The target was a DUF2849 domain-containing protein.

Target sequence: MKRDAKAAIPQVLTANDLHSGLVVFRTPAGEWSTHINAAEVVDTPEAAAVLTEAGAEDERRNLVVGAYLVNVKREEDAIVPLVLREAIRAAGGPTAGTSVALAHAPSVS

Starting nanobody, numbered sequentially along the chain: QLQLVESGGGLVQAGGSMRLSCAASRNVPFPYEGWHRQAPGKQRELVAKILFGEITYADSVKGRFTISRDNTKNTVYLQMNSLKVEDTAVYYCAAVSEEGRRAYWGQGTQVTVSS

Predicted structure:
Amino acid sequence: MKRDAKAAIPQVLTANDLHSGLVVFRTPAGEWSTHINAAEVVDTPEAAAVLTEAGAEDERRNLVVGAYLVNVKREEDAIVPLVLREAIRAAGGPTAGTSVALAHAPSVS
Amino acid sequence: QLQLVESGGGLVQAGGSMRLSCAASRNVPFPYEGWHRQAPGKQRELVAKILFGEITYADSVKGRFTISRDNTKNTVYLQMNSLKVEDTAVYYCAAVSEEGRRAYWGQGTQVTVSS
């Protein structure tokens, strides 16, 4: 189904960091953070297109893999993905407090 | 514990074909699977990816390379046809799994295209 022509649902750009594999979100400064609350939120089709192209460029520059937009809402000053899988994805990495995807330190053997 | 094991690289003459394979050690869902390459003196670059079922190719390989997946073997392939010397690189497979929370990389396999 084609997207509604009115203002877009707020979105953030997510990916996985190329080297660490961690879940990351693109910030307004053009950096990648493990904290979704640092993400740039876009809410117009024009801004979403700009963010998407910035992500594609970062993929070409080998900073991240698998960049895509995620629909979000604001909830008590937190950015919350609208789809459960994406909410779990965002919460499981940096919000675990001590453990990231690298908790399974690579075995050298 | 998930490992990606690459095979199929080697020496091939220009104009030839080669198929790379990337086998996963466990049968898990992968929202992302991709092939990347790094030529001598260059940055690693995306070659082909599958993201949520949508396939994307780098412009330099469109029409010559095909990415595919065999779910029964837990294996992603890169079929490379009409190879050029410029395709010479170490090829790495990558996958994102565990609901998109972890990225995994293979060890890389050398592809050398001679004229």
């Amino acid at each position: 189904m084609k997207r509604d022509a009115k203002a877009a649902i707020p979105q953030v750009l997510t990916a996985n960091d190329l080297h660490s594999g961690l879940v990351v979100f693109r910030t307004p400064a053009g950096e990648w953070s493990t904290h979704i609350n640092a993400a740039e939120v876009v809410d117009t089709p024009e801004a979403a297109a700009v963010l998407t192209e910035a992500g594609a460029e970062d993929e070409r520059r080998n900073l991240v893999v698998g960049a895509y937009l995620v629909n979000v809402k604001r909830e008590e000053d937190a950015i919350v993905p609208l789809v459960l899988r994406e909410a779990i994805r965002a919460a499981g990495g940096p919000t675990a407090g001590t453990s990231v995807a690298l908790a399974h330190a690579p075995s050298v053997s | 514990q998930l490992q990606l094991v690459e095979s199929g690289g080697g020496l091939v003459q220009a104009g030839g074909s080669m198929r790379l394979s990337c086998a996963a050690s466990r049968n898990v869902p992968f929202p992302y699977e991709g092939w990347h390459r790094q030529a001598p003196g260059k940055q690693r670059e995306l070659v082909a990816k599958i993201l949520f079922g949508e396939i994307t190719y780098a412009d330099s390989v469109k029409g010559r390379f095909t990415i595919s997946r065999d779910n029964t073997k837990n294996t992603v392939y890169l079929q490379m046809n009409s190879l050029k010397v410029e395709d010479t690189a170490v090829y790495y497979c990558a996958a994102v799994s565990e609901e998109g929370r972890r990225a995994y990389w293979g060890q890389g396999t050398q592809v050398t295209v001679s004229s």

All structures and binding effects described here were computed, not measured.

The first mutant, L51I, likely disfavored complex formation by a wide margin. In the binder's CDR2, L51 had rested against target G66 and Y68. Isoleucine is just as hydrophobic but branches closer to the backbone, which may have changed the fit. No reliable model of the complex emerged to show the cause.

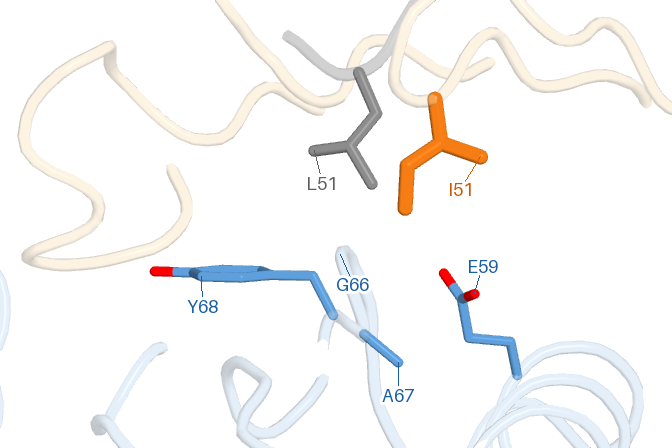
L51I beside target E59, G66, A67 and Y68, with the old side chain gray, the new one orange and target residues blue. Here and below, any dashes link polar atoms that lie close in one sampled model; a bond that most other predictions lack is treated as absent in the text.

Predicted binding with L51G+A103T worsened sharply, and the mutant could not be placed with confidence. Glycine removed the side chain that met target G66 and Y68, while threonine added a branch in CDR3 where A103 had shared a backbone hydrogen bond with target G21. Either mutation could have been responsible.

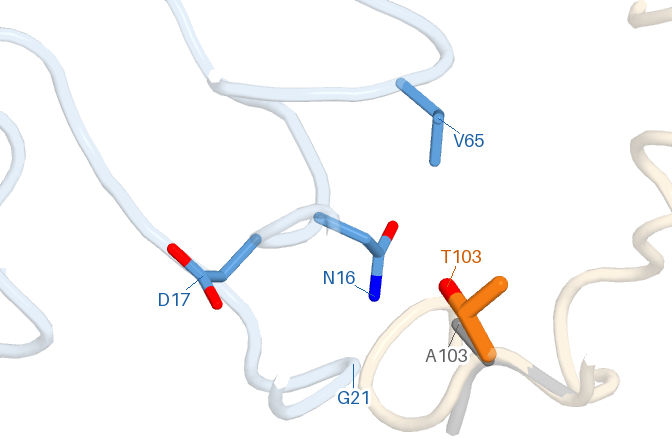
A103T laid onto the earlier pose, near target N16, D17, G21 and V65.

Computed affinity following V96Q turned out much lower. V96 in CDR3 had packed against target N16. The mutant's pose was uncertain, but a longer, polar glutamine may have been hard to fit into the space a compact valine had filled.

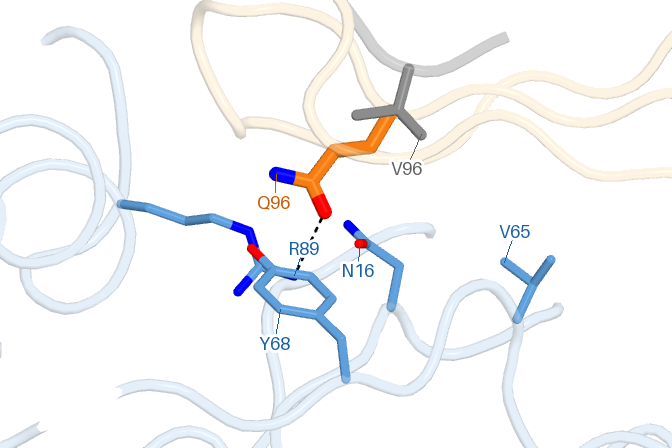
V96Q with target N16, V65, Y68 and R89.

Once T56S+E99D was introduced, the nanobody became a tighter binder in the prediction. Position 56 in CDR2 made no lasting target contact either way. In CDR3, E99 had grazed target R89, and the shorter, still acidic D99 grazed both R85 and R89. The gain may have come from an accompanying shift in pose: binder H36 hydrogen-bonded to target N62, binder R44 packed against that same residue, and the backbone of binder E98 bonded to target R85, although L51 left target Y68. Both mutations were carried forward.

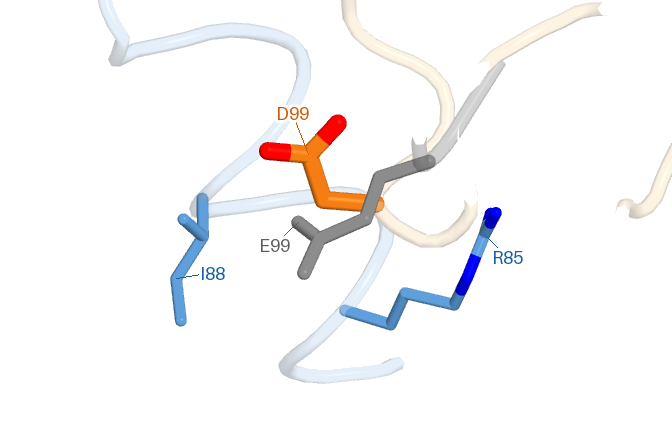
E99D near target R85 and I88.

The G100Y+R102N mutant's predicted affinity probably sank far below that of the best design so far. In CDR3, the G100 backbone had hydrogen-bonded to target N16 and R89, and R102 had lain against target G21 and L22. Tyrosine may have crowded those bonds, or asparagine may have lacked arginine's reach, but there was no dependable pose to inspect.

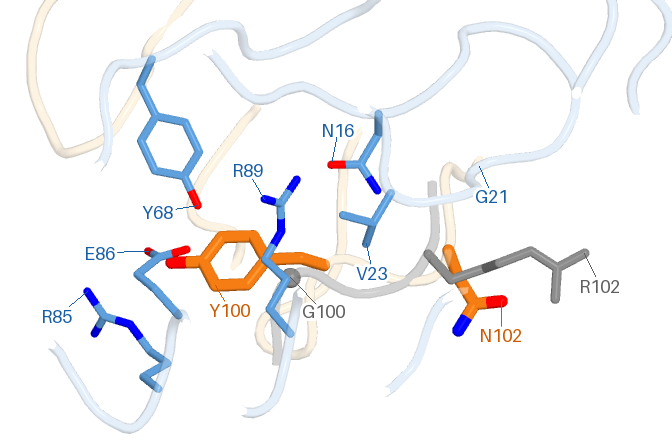
G100Y+R102N among target residues including N16, G21, R85 and R89.

Applied to the best design so far, F52I strongly disfavored modelled binding and left the placement unresolved. F52 in CDR2 had packed against target Y68, and its flat aromatic ring plausibly suited that tyrosine better than a branched aliphatic group did.

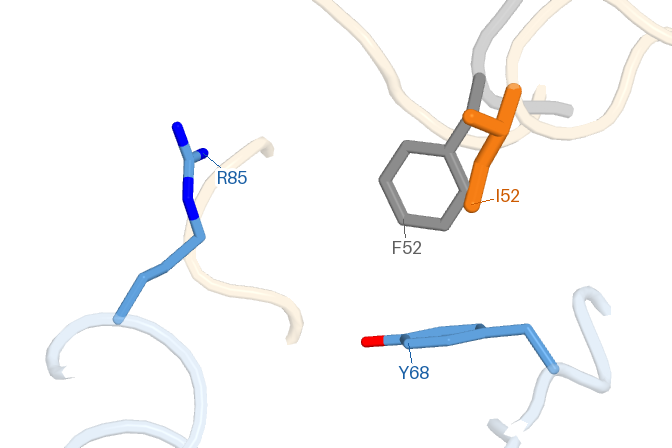
F52I beside target Y68 and R85.

G100Q+R102Q was predicted to disfavor complex formation heavily, again without a trustworthy structure. Glutamine added bulk where G100 had brought its backbone up to target N16 and R89, and it removed the charge from R102, next to target G21 and L22. The two effects could not be separated.

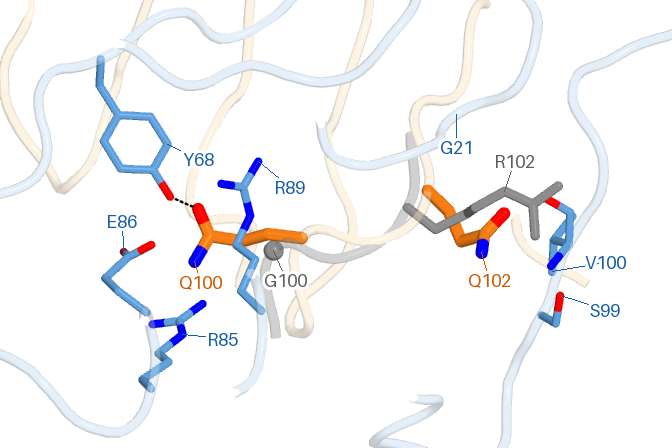
G100Q+R102Q with target residues including G21, Y68, R85 and R89.

Predicted binding with A103L improved greatly. Alanine had reached only target G21, through packing and a backbone hydrogen bond, whereas leucine packed against target L18, G21 and V65. Covering this hydrophobic patch apparently outweighed the loss of that bond, along with the H36 hydrogen bond and R44 packing at target N62. A103L joined T56S+E99D in the best design so far.

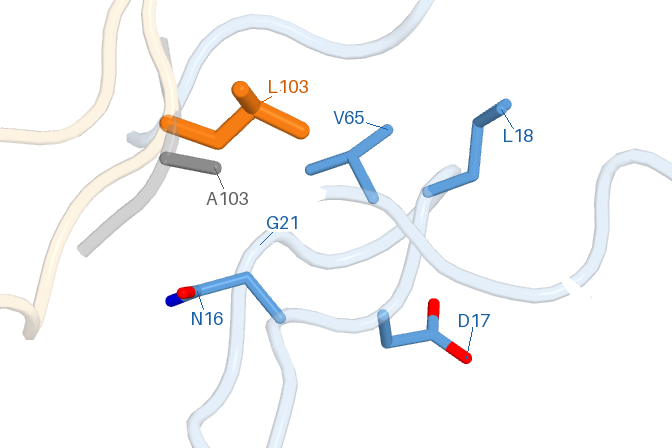
A103L with target N16, D17, L18, G21 and V65.

Modelled affinity following P31E+V96A turned out far lower. P31 in CDR1 had only brushed target R85, while glutamate packed against it and formed a salt bridge. Binder D99 also gained a salt bridge to that arginine, though E98 lost its backbone bond there. Meanwhile, A96 kept little of valine's contact with target N16. Salt bridges must pay for stripping water from their charges, so they may have returned too little to offset these losses.

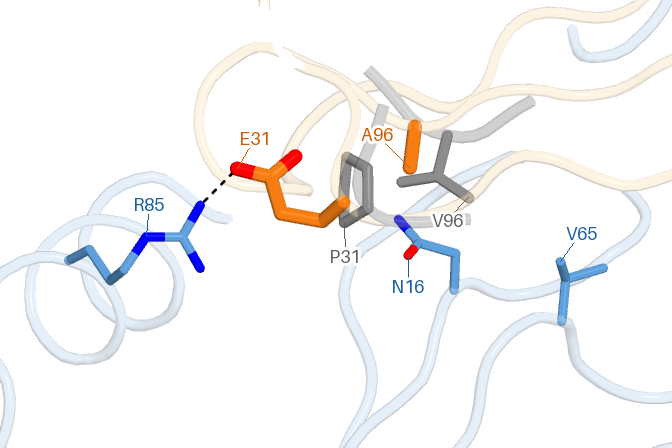
P31E+V96A near target N16, V65 and R85.

With V96L+S97Q introduced, the nanobody was predicted to become a weaker binder. Leucine still packed against target N16, and Q97 gave up only serine's faint contact with target R85. These small changes in CDR3 contacts did not clearly explain the decline.

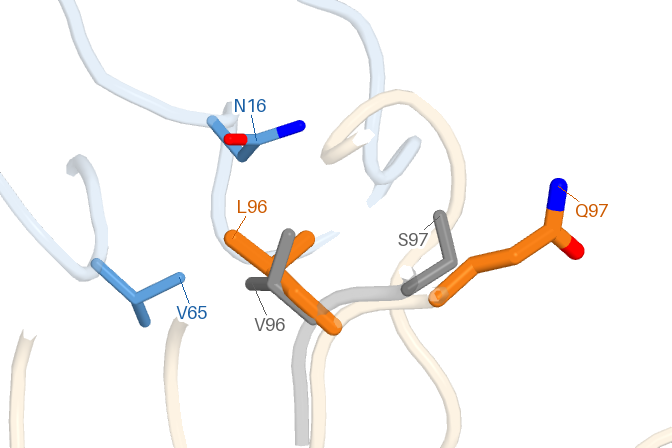
V96L+S97Q beside target N16 and V65.

The K49L+F52Y mutant's computed affinity probably fell far below that of the best design so far. Leucine could not replace the salt bridge from K49 in CDR2 to target E59, and tyrosine added a hydroxyl to the ring that had met target Y68. Losing the charge pair was a plausible cause, but the pose was unreliable and neither mutation was tried alone.

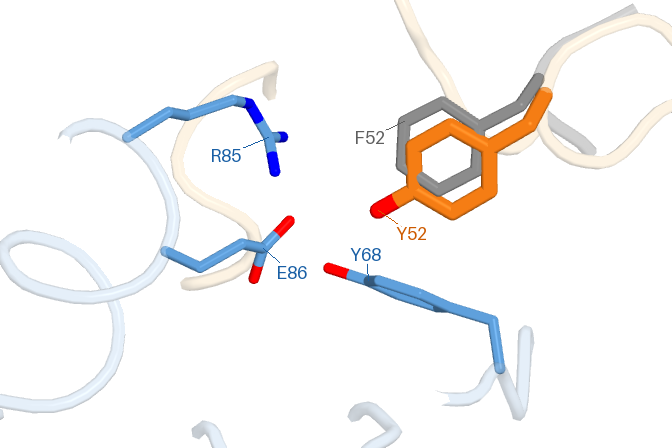
F52Y laid onto the earlier pose, near target Y68, R85 and E86.

Applied to the best design so far, L103N markedly disfavored predicted binding. Asparagine kept contact with target G21 and gained a hydrogen bond to the backbone of target D17, but lost the packing against target L18 and V65. Because asparagine and leucine have similar shapes, this suggested that hydrophobic character was what mattered here.

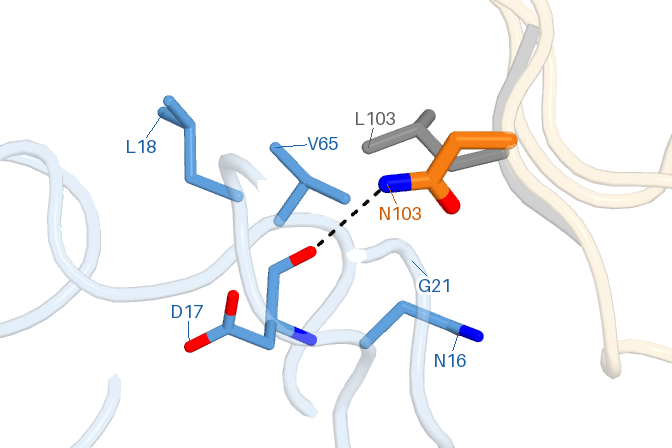
L103N with target N16, D17, L18, G21 and V65.

R102A+L103Q likely disfavored complex formation severely, and no convincing pose was found. In the best design so far, R102 only skimmed target N16, T95 and A96, whereas L103 covered the hydrophobic patch. A penalty for polar glutamine would agree with L103N, although R102A may also have contributed.

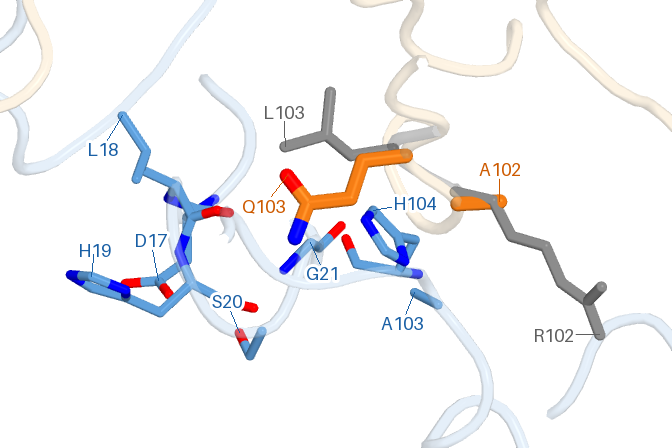
R102A+L103Q laid onto the earlier pose, near target residues including D17, L18, G21 and H104.

Computed binding with G100E worsened. Glutamate made no stable target contact, and glycine's backbone bonds to target N16 and R89 disappeared. The backbone of binder R101 took up target N16 instead, and binder E98 traded its backbone bond to target R85 for packing and a salt bridge. Glycine's small size and flexibility probably allowed a close approach that these contacts could not fully replace.

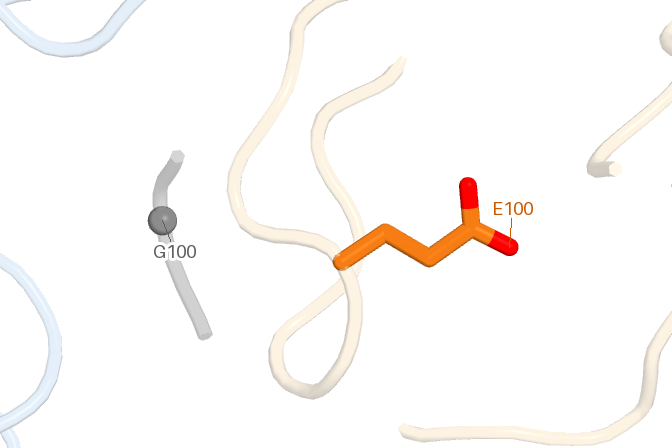
G100E, with the old binder laid onto the new pose and no target residue close enough to draw.

Predicted affinity following L51I+G100T turned out lower. T100 lost both backbone bonds and the pose shifted. Binder R101 again bonded to target N16, E98 swapped its backbone bond for a salt bridge to target R85, and R102 bonded to the backbone of target S20. I51 still packed against target G66 and Y68, so isoleucine could fit there, leaving its large earlier penalty unexplained. Either mutation may have contributed to this decline.

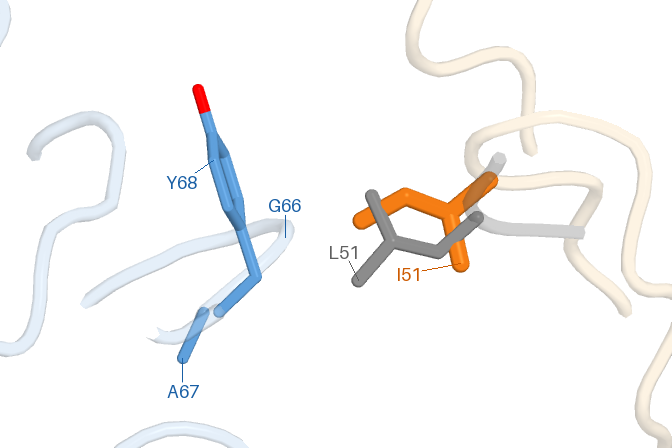
L51I beside target G66, A67 and Y68.

Once R102Q was introduced, the modelled binder became neither appreciably tighter nor weaker. Arginine had lightly touched target N16, T95 and A96, and glutamine still grazed the first two, so the charge seemed dispensable. This pointed toward G100Q as the cost in G100Q+R102Q, though R102 had made closer contacts in that earlier background. R102Q was not kept.

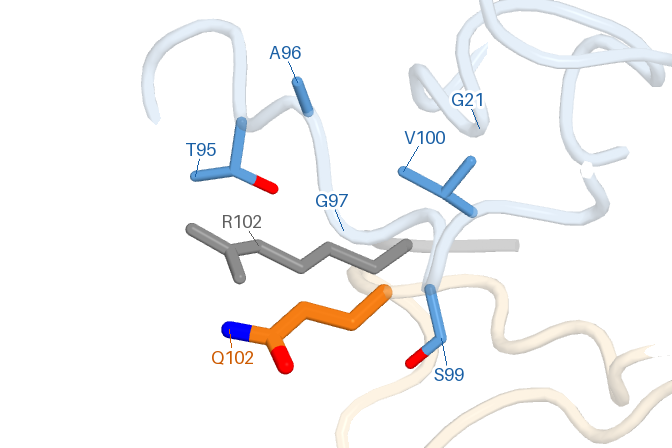
R102Q near target residues including G21, T95 and A96.

The best design overall carried T56S+E99D+A103L. Its predicted binding was far better than that of the starting nanobody, and its interface was modelled with confidence.

Final sequence: QLQLVESGGGLVQAGGSMRLSCAASRNVPFPYEGWHRQAPGKQRELVAKILFGEISYADSVKGRFTISRDNTKNTVYLQMNSLKVEDTAVYYCAAVSEDGRRLYWGQGTQVTVSS

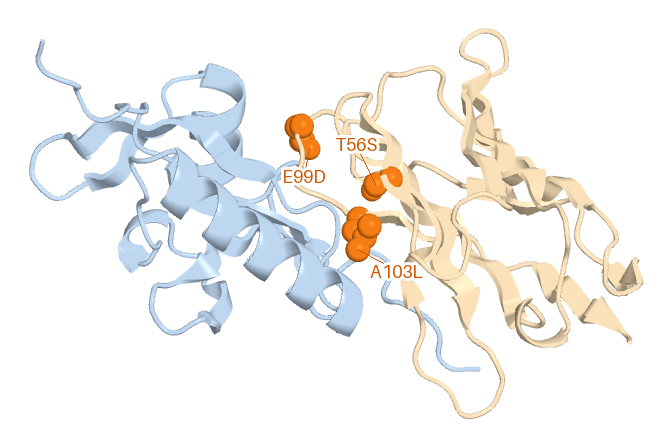
The whole final complex, with the target pale blue, the binder pale orange and the T56S, E99D and A103L side chains as orange spheres.

Against this target, the predictions favored a hydrophobic leucine at binder position 103 to cover target L18, G21 and V65. Elsewhere in CDR3 they favored a compact valine at 96 against target N16, and glycine at 100 for backbone bonds to target N16 and R89. In CDR2, the preferred residues were leucine at 51 against target G66 and Y68, phenylalanine at 52 against the same tyrosine and, less certainly, a positive lysine at 49 opposite target E59. Binder S56 and D99 were favored as a pair, perhaps indirectly, and position 102 tolerated glutamine. Binder Y32, R44, E98, R101 and W105 also lined the final interface but were never varied.

The predictions argued against polar side chains at 103, any of the side chains tried at 100, and isoleucine at 51 or 52. Every mutant that enlarged or shrank V96 also fared worse. New salt bridges and hydrogen bonds did not rescue mutants that had given up the packing at 96 or 103, or the backbone bonds at 100.